Biochemist: Which surface does this 74-residue minibinder cover on its target, a universal stress protein family protein from Bacteroidota?

The target sequence: MVKETSKPNAMANTILCTINLPESSKEAVQWAVTMAQQLKVHLTILYTYRLIQSQSGEVVQLKKRIEEDAYKQFLDIEKELLIGRGISYDFRTEVGFIADRIEDHAKKNNLNFLVIDKNVSSRSKETFEELMEHIQVPTLVVP

The starting binder: QDVIFYISEKALKKLLAKLKKYAPTLSEKEAKKILIEFFSKEPKKGGKYYFKLSKDSPNDLIKFLKLIIELDDN

Co-folded model of the target and the binder:
Amino acid sequence: MVKETSKPNAMANTILCTINLPESSKEAVQWAVTMAQQLKVHLTILYTYRLIQSQSGEVVQLKKRIEEDAYKQFLDIEKELLIGRGISYDFRTEVGFIADRIEDHAKKNNLNFLVIDKNVSSRSKETFEELMEHIQVPTLVVP
Amino acid sequence: QDVIFYISEKALKKLLAKLKKYAPTLSEKEAKKILIEFFSKEPKKGGKYYFKLSKDSPNDLIKFLKLIIELDDN
Repeated sequence: MVKETSKPNAMANTILCTINLPESSKEAVQWAVTMAQQLKVHLTILYTYRLIQSQSGEVVQLKKRIEEDAYKQFLDIEKELLIGRGISYDFRTEVGFIADRIEDHAKKNNLNFLVIDKNVSSRSKETFEELMEHIQVPTLVVP
Repeated sequence: QDVIFYISEKALKKLLAKLKKYAPTLSEKEAKKILIEFFSKEPKKGGKYYFKLSKDSPNDLIKFLKLIIELDDN
């Protein structure tokens, strides 16, 4: 397995692919992998989640558990869809609203386009239309 | 279900300006024709552009994105 070895920078071309878990967003990932292969650009796979604060003393342990579970599920995705494809990639788990996370990635990298699982918006405060209003990069929406 | 490509009017205008600069023989009409032939329809002006894609036609999207990346590199 090829570990993440390259660090995105402001001038690097990248594809950002957001996923839902546990559903795995496999079709979105497949589109993103094919594009990264053909375009010879780095692929960042991003899982975002939110923490609803109800008991503050448990937040650190909940975050750790969520991110550990996400990484375990990513290993299955990696084995099935990423290993052996000749692409540079990394996996990120980030807390927050998905539109904010996408914007942050667009500021840090030369983000060529976004691949998004359509179902990600069903889990946020934003409707899909509201999410798309915030996104400034060309976006491929996969059902 | 369809795969849908979205591009804002601002992003599209930026791309079209780059196409004119680096491929001056390619008119704005020709650039729009490439986009329309790639997608089923063009959305209204002033909003976001929404283009439906067939799962059977990923190569046309890839060709389009290669052009975008080449323009961004210059």

Structural biologist: It covers the target's last strand, T139 to V142, the loop leading into it, and a neighbouring helix bearing W31, M35 and L39. The binder's first strand pairs with that strand, while its third helix lies against the target helix. All structures here, and whether each edit raises or lowers binding, are computed predictions that no measurement has confirmed. Each mutant is compared with the parent sequence, meaning the best design so far.

Biochemist: What happens with F5→I + K55→Y + K66→Y?

Structural biologist: A large predicted loss. In the parent sequence, strand residue F5 rests on target P138, T139 and L140, loop residue K55 forms a salt bridge with target E27, and K66 in the third helix meets target L39. The mutant cannot be placed reliably, and no single edit can be blamed.

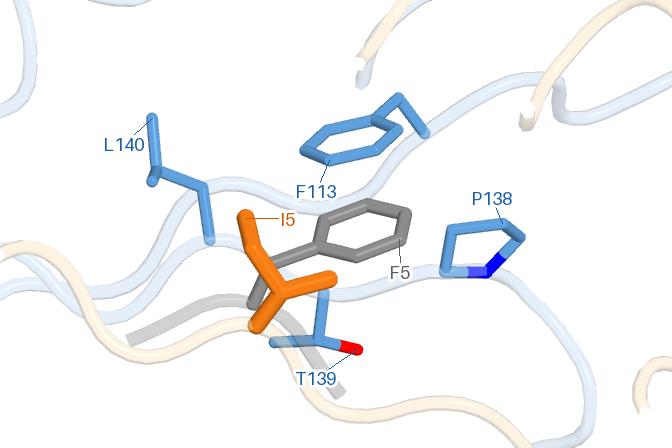
F5→I beside target F113, P138, T139 and L140, with the old side chain gray, the new one orange and target residues blue. These views use one predicted model apiece and draw its polar contacts as dashes; some don't hold up in repeat predictions, and the text doesn't count them.

Biochemist: And L61→M + L65→E + K66→I, all in the third helix?

Structural biologist: The modelled interface deteriorates sharply. Originally, binder L61 lies against target M35, L65 against L39 and F113, and K66 against L39. The mutant's position is uncertain. A charged glutamate facing that greasy patch is a plausible cause, though it is not tested alone.

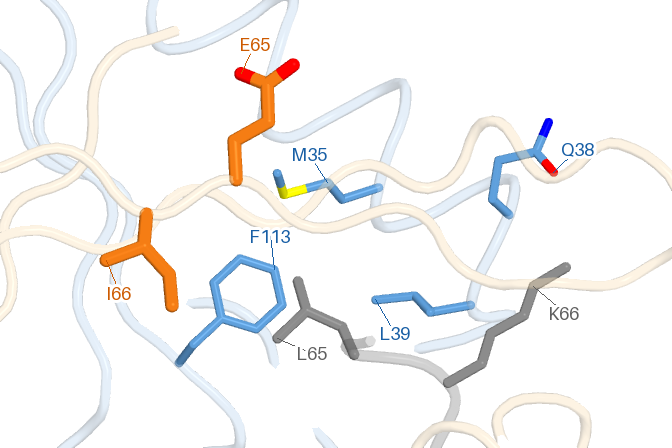
L65→E + K66→I, overlaid on the parent sequence's pose, with target M35, Q38, L39 and F113.

Biochemist: What about K10→T?

Structural biologist: It is predicted to be harmless, with no real gain, so it is not kept. K10, in the binder's first helix, only grazes target Q136, and threonine makes no lasting contact.

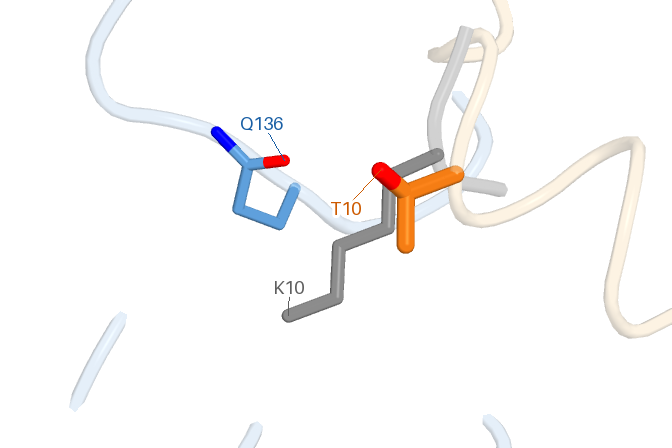
K10→T near target Q136.

Biochemist: How does L65→M fare?

Structural biologist: The modelled interface holds about level. Methionine retains target L39 and F113 and adds M35 and N112, while binder L61 reaches F113. However, binder I7 loses its packing with target P138, as does K48 with M132. These changes may cancel, and the parent sequence stays.

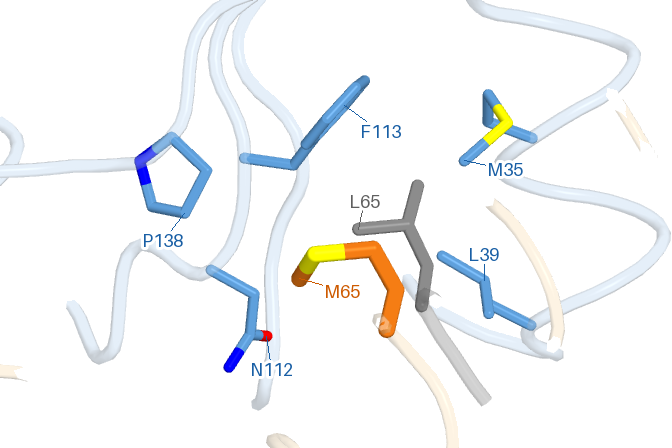
L65→M with target M35, L39, N112, F113 and P138.

Biochemist: What comes of D2→E + K48→Y + I62→E?

Structural biologist: A predicted loss. Beforehand, binder loop residue D2 skims target V141 and P143, loop residue K48 leans on target M132 and hydrogen-bonds to its backbone, and helical I62 sits against target M35 and Q38. No dependable arrangement emerges for the mutant. Removing the lysine's amine or charging a nonpolar contact could each contribute.

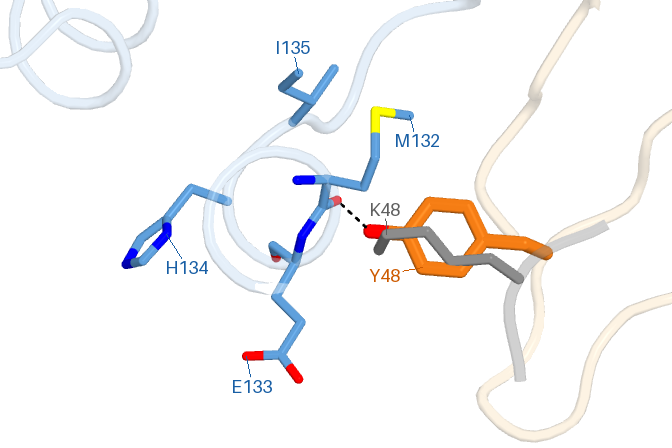
K48→Y with target M132, E133, H134 and I135.

Biochemist: And A11→Q + L15→Y + D72→S?

Structural biologist: A large predicted gain, and this mutant becomes the parent sequence. In the first helix, A11 hardly reaches target Q136, whereas the longer glutamine hydrogen-bonds to its backbone and rests on P138. Nearby, Y15 brushes target N112 and P138, where leucine has no stable contact. In the third helix, S72 lightly touches target N110 and N112, as aspartate does, plus N13. Glutamine offers the clearest explanation, but the edits arrive together and share the credit.

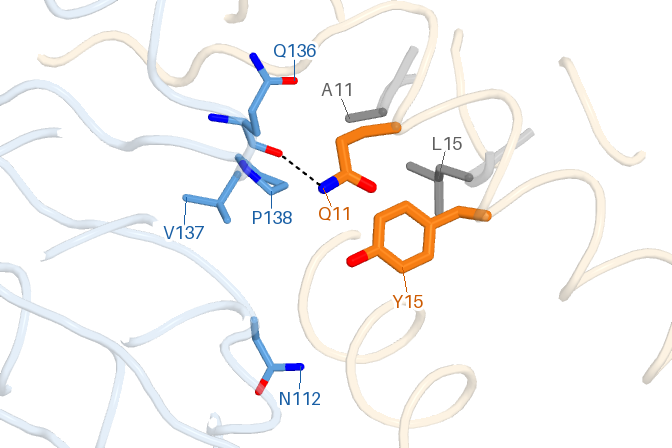
A11→Q + L15→Y with target N112, Q136, V137 and P138.

Biochemist: What does Y6→K + Q11→N + I69→V do?

Structural biologist: It is predicted to be very harmful. On the binder strand, K6 preserves the backbone pairing with target T139 and the contact with M132, and adds hydrogen bonds to the backbones of M132 and I135, but gives up tyrosine's packing against V141. The shorter N11 still bonds to target Q136 but loses P138. In the third helix, V69 keeps target V41 and N112 while trading L39 for N13. The new hydrogen bonds apparently cannot repay the lost nonpolar packing.

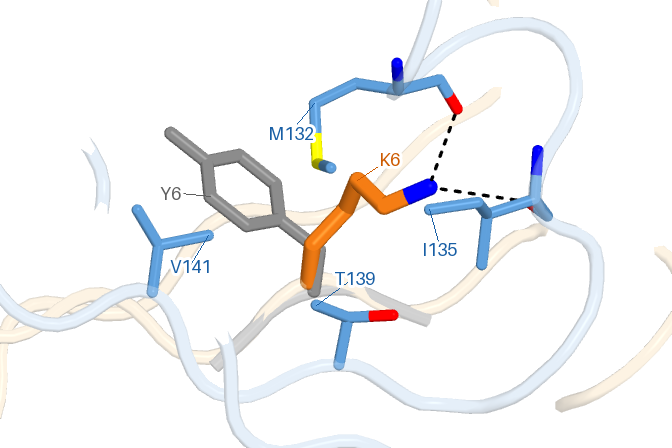
Y6→K with target M132, I135, T139 and V141.

Biochemist: What about I7→L?

Structural biologist: The modelled interface improves greatly, and the edit joins the parent sequence. Either side chain at this strand position sits against target P138. The difference appears at binder Q11, which now also lies against target V137 and hydrogen-bonds to its backbone. Leucine branches farther from the main chain than isoleucine, which may let the first helix settle against the target loop.

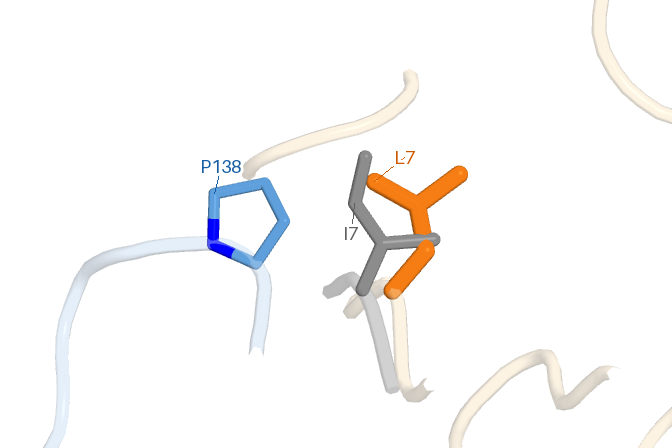
I7→L beside target P138.

Biochemist: And K48→A?

Structural biologist: A large predicted loss. In the current parent sequence, K48 only grazes target M132. Alanine loses that touch, while binder Q11 gains packing with target Q136. These small shifts do not explain so large an effect.

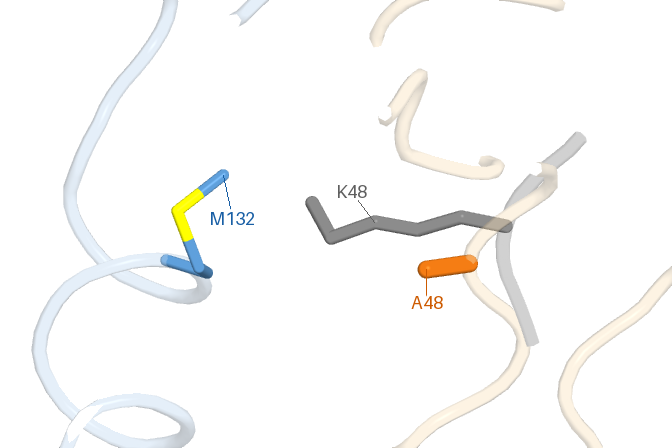
K48→A near target M132.

Biochemist: How does S54→T + S57→N + P58→E turn out?

Structural biologist: It is predicted to be harmless but no better, and is not carried forward. Binder loop positions 54 and 57 have no steady hold on the target before or after. In the third helix, E58 reaches target W31, which proline no longer does in this parent sequence, and binder K48 settles against target M132. Extra contacts need not bring a gain.

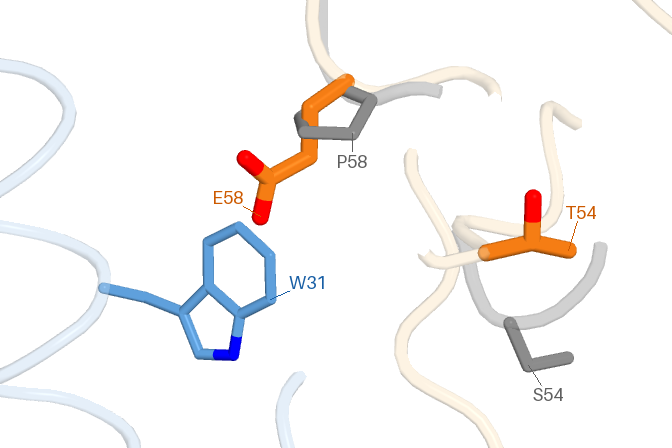
P58→E + S54→T with target W31.

Biochemist: What of K10→L + Y15→K + L61→F?

Structural biologist: The modelled interface deteriorates badly. Binder positions 10 and 15 lose their faint contacts. L61 merely skirts target M35 and L140, whereas the bulkier F61 presses on W31 and T34. Binder K48 gains a bond to the target I135 backbone and I68 meets target F113, but Q11 lets go of target V137, and I62 of target M35. That pattern suggests a shift in how the binder sits.

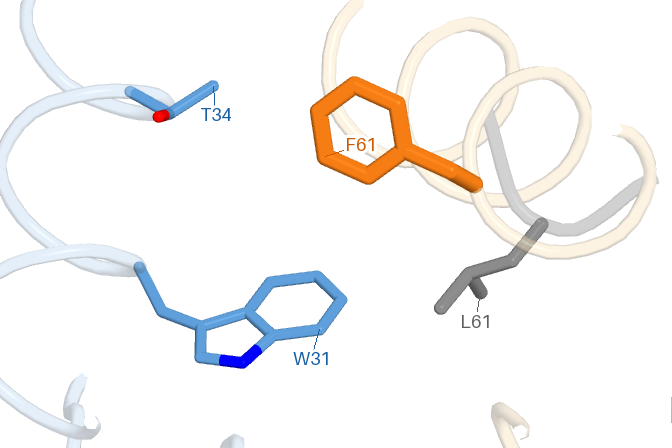
L61→F with target W31 and T34, the earlier binder overlaid on the new pose.

Biochemist: And I4→V?

Structural biologist: It is predicted to be harmful. Both residues make the same main-chain hydrogen bond from the binder strand to target V141, so the contacts leave the loss unexplained. The smaller valine might support the binder's own fold less well.

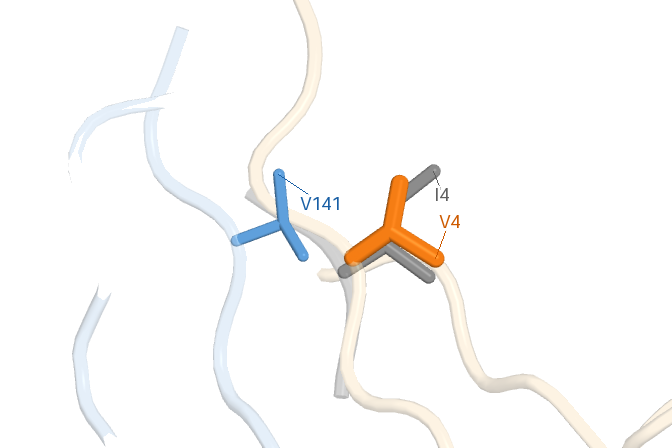
I4→V beside target V141.

Biochemist: What does L61→F do alone?

Structural biologist: It gives a large predicted loss. The ring lies against target W31 and L140. Binder L53 picks up target L140, L65 picks up M35, and K48 bonds to the I135 backbone, yet binder Q11 again loses its hydrogen bond to target V137. The added bulk may disturb the fit some distance away.

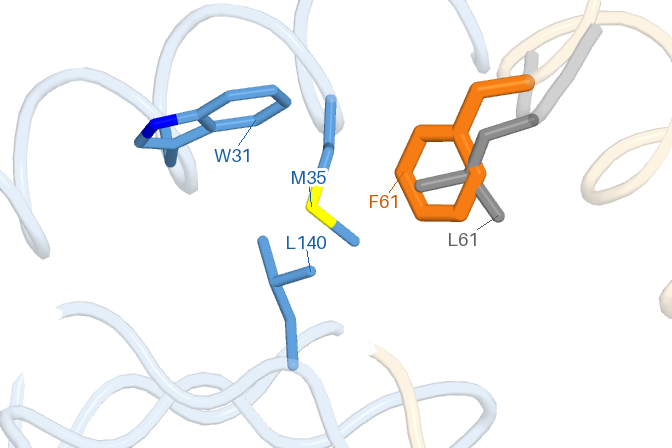
L61→F with target W31, M35 and L140.

Biochemist: How about Q11→Y?

Structural biologist: The modelled interface is about as good as before, so glutamine stays. Tyrosine gives up the hydrogen bonds to the backbones of target Q136 and V137, but spreads over Q136, V137 and P138. Binder S8 now bonds to the Q136 backbone, and both S8 and K10 nestle against that residue, while binder V3 loses target V142. Glutamine's bonds seem replaceable when other contacts hold this loop.

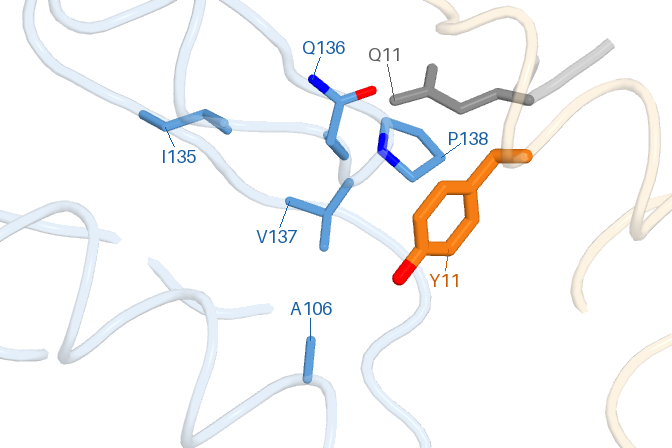
Q11→Y with target A106, I135, Q136, V137 and P138.

Biochemist: And K10→A?

Structural biologist: It is predicted to be strongly harmful. Only a glancing contact with target Q136 disappears, and threonine loses that harmlessly in the starting binder, so the contacts do not account for it. Either the replacement side chain or the changed parent sequence could matter.

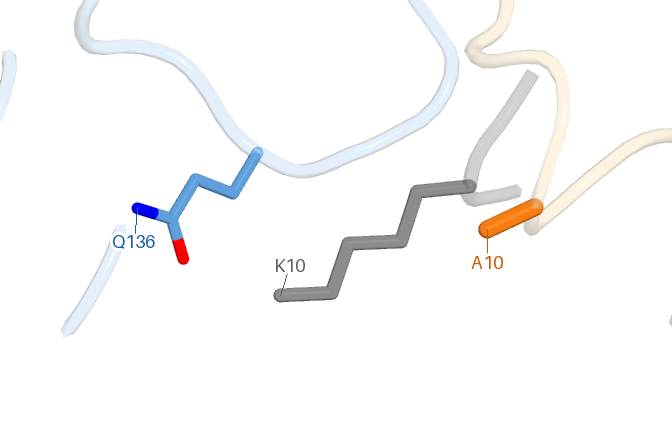
K10→A near target Q136.

Biochemist: What happens with L16→G + Y22→R + D73→N?

Structural biologist: A large predicted loss. Positions 16 and 22, in the first helix, make no persistent target contact in either version, and N73 in the third helix keeps aspartate's hydrogen bond to target N13. Binder F5, however, loses the contact it has with target F113 in the parent sequence. Glycine tends to destabilize helices, so the damage may come through the binder's fold.

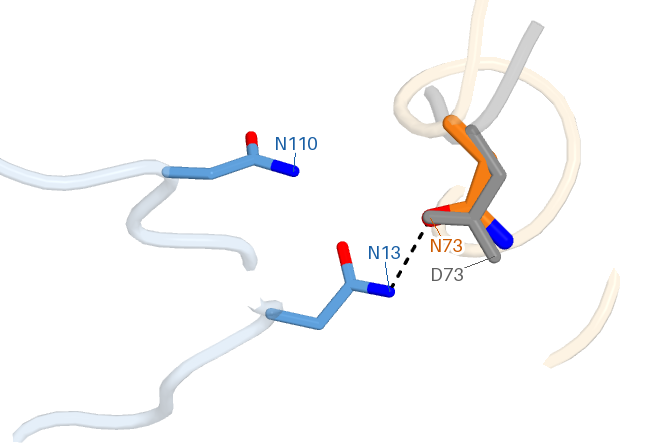
D73→N with target N13 and N110.

Biochemist: And D2→Y + F5→M + Q11→K?

Structural biologist: The modelled interface deteriorates severely. Y2 brushes target P143 but no longer V141. M5 keeps target P138, T139 and L140 but misses F113. K11 only grazes target Q136, giving up glutamine's hydrogen bonds and packing. Elsewhere, binder K48 engages target M132 and I135, K55 replaces L53 against target W31, and D73 loses its bond to target N13. The edits at 5 and 11 are likely contributors, but cannot be separated here.

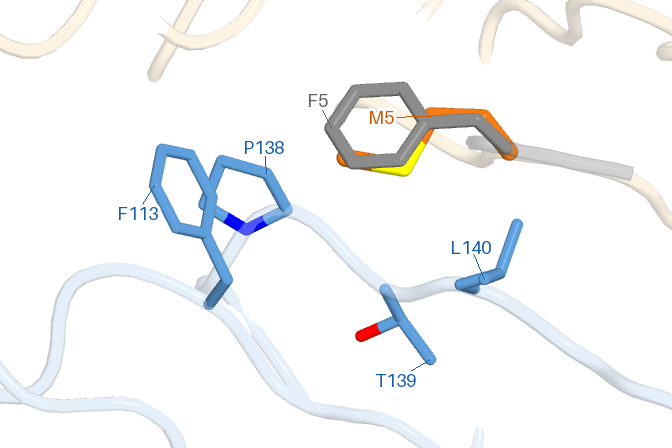
F5→M with target F113, P138, T139 and L140.

Biochemist: Which design comes out best overall?

Structural biologist: The one carrying I7→L + A11→Q + L15→Y + D72→S, a large predicted gain over the start, with a confidently modelled interface.

Its sequence: QDVIFYLSEKQLKKYLAKLKKYAPTLSEKEAKKILIEFFSKEPKKGGKYYFKLSKDSPNDLIKFLKLIIELSDN

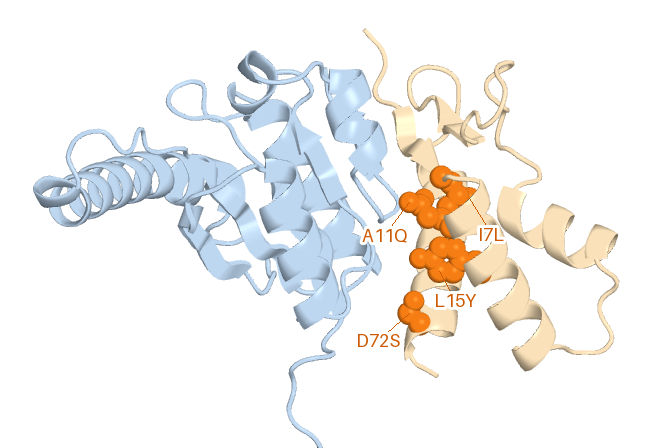
The whole final complex, with the target pale blue, the binder pale orange and side chains that differ from the start as orange spheres.

Biochemist: So what does this target want from a binder?

Structural biologist: The predictions favor a strand whose backbone pairs with target V141 and T139 through binder I4 and Y6, surrounded by nonpolar and aromatic side chains. Binder V3 covers target W31, L140 and V142, F5 spans F113 and P138 to L140, and Y6 covers M132 and V141. At position 7, against target P138, they prefer leucine to isoleucine. Position 11 suits glutamine or tyrosine, either able to engage the target loop from Q136 to P138.

Along the third helix, they favor nonpolar I62, L65 and I69 around target L39, with methionine tolerated at 65, and a polar D73 facing target N13. They disfavor phenylalanine at binder position 61, valine at 4, and alanine at 10 or 48, even though those side chains contact the target little in the parent sequence. Less certainly, because the evidence comes from combined edits, they argue against charges at 62 or 65, removing the rings at 5 and 6, and glycine within the first helix.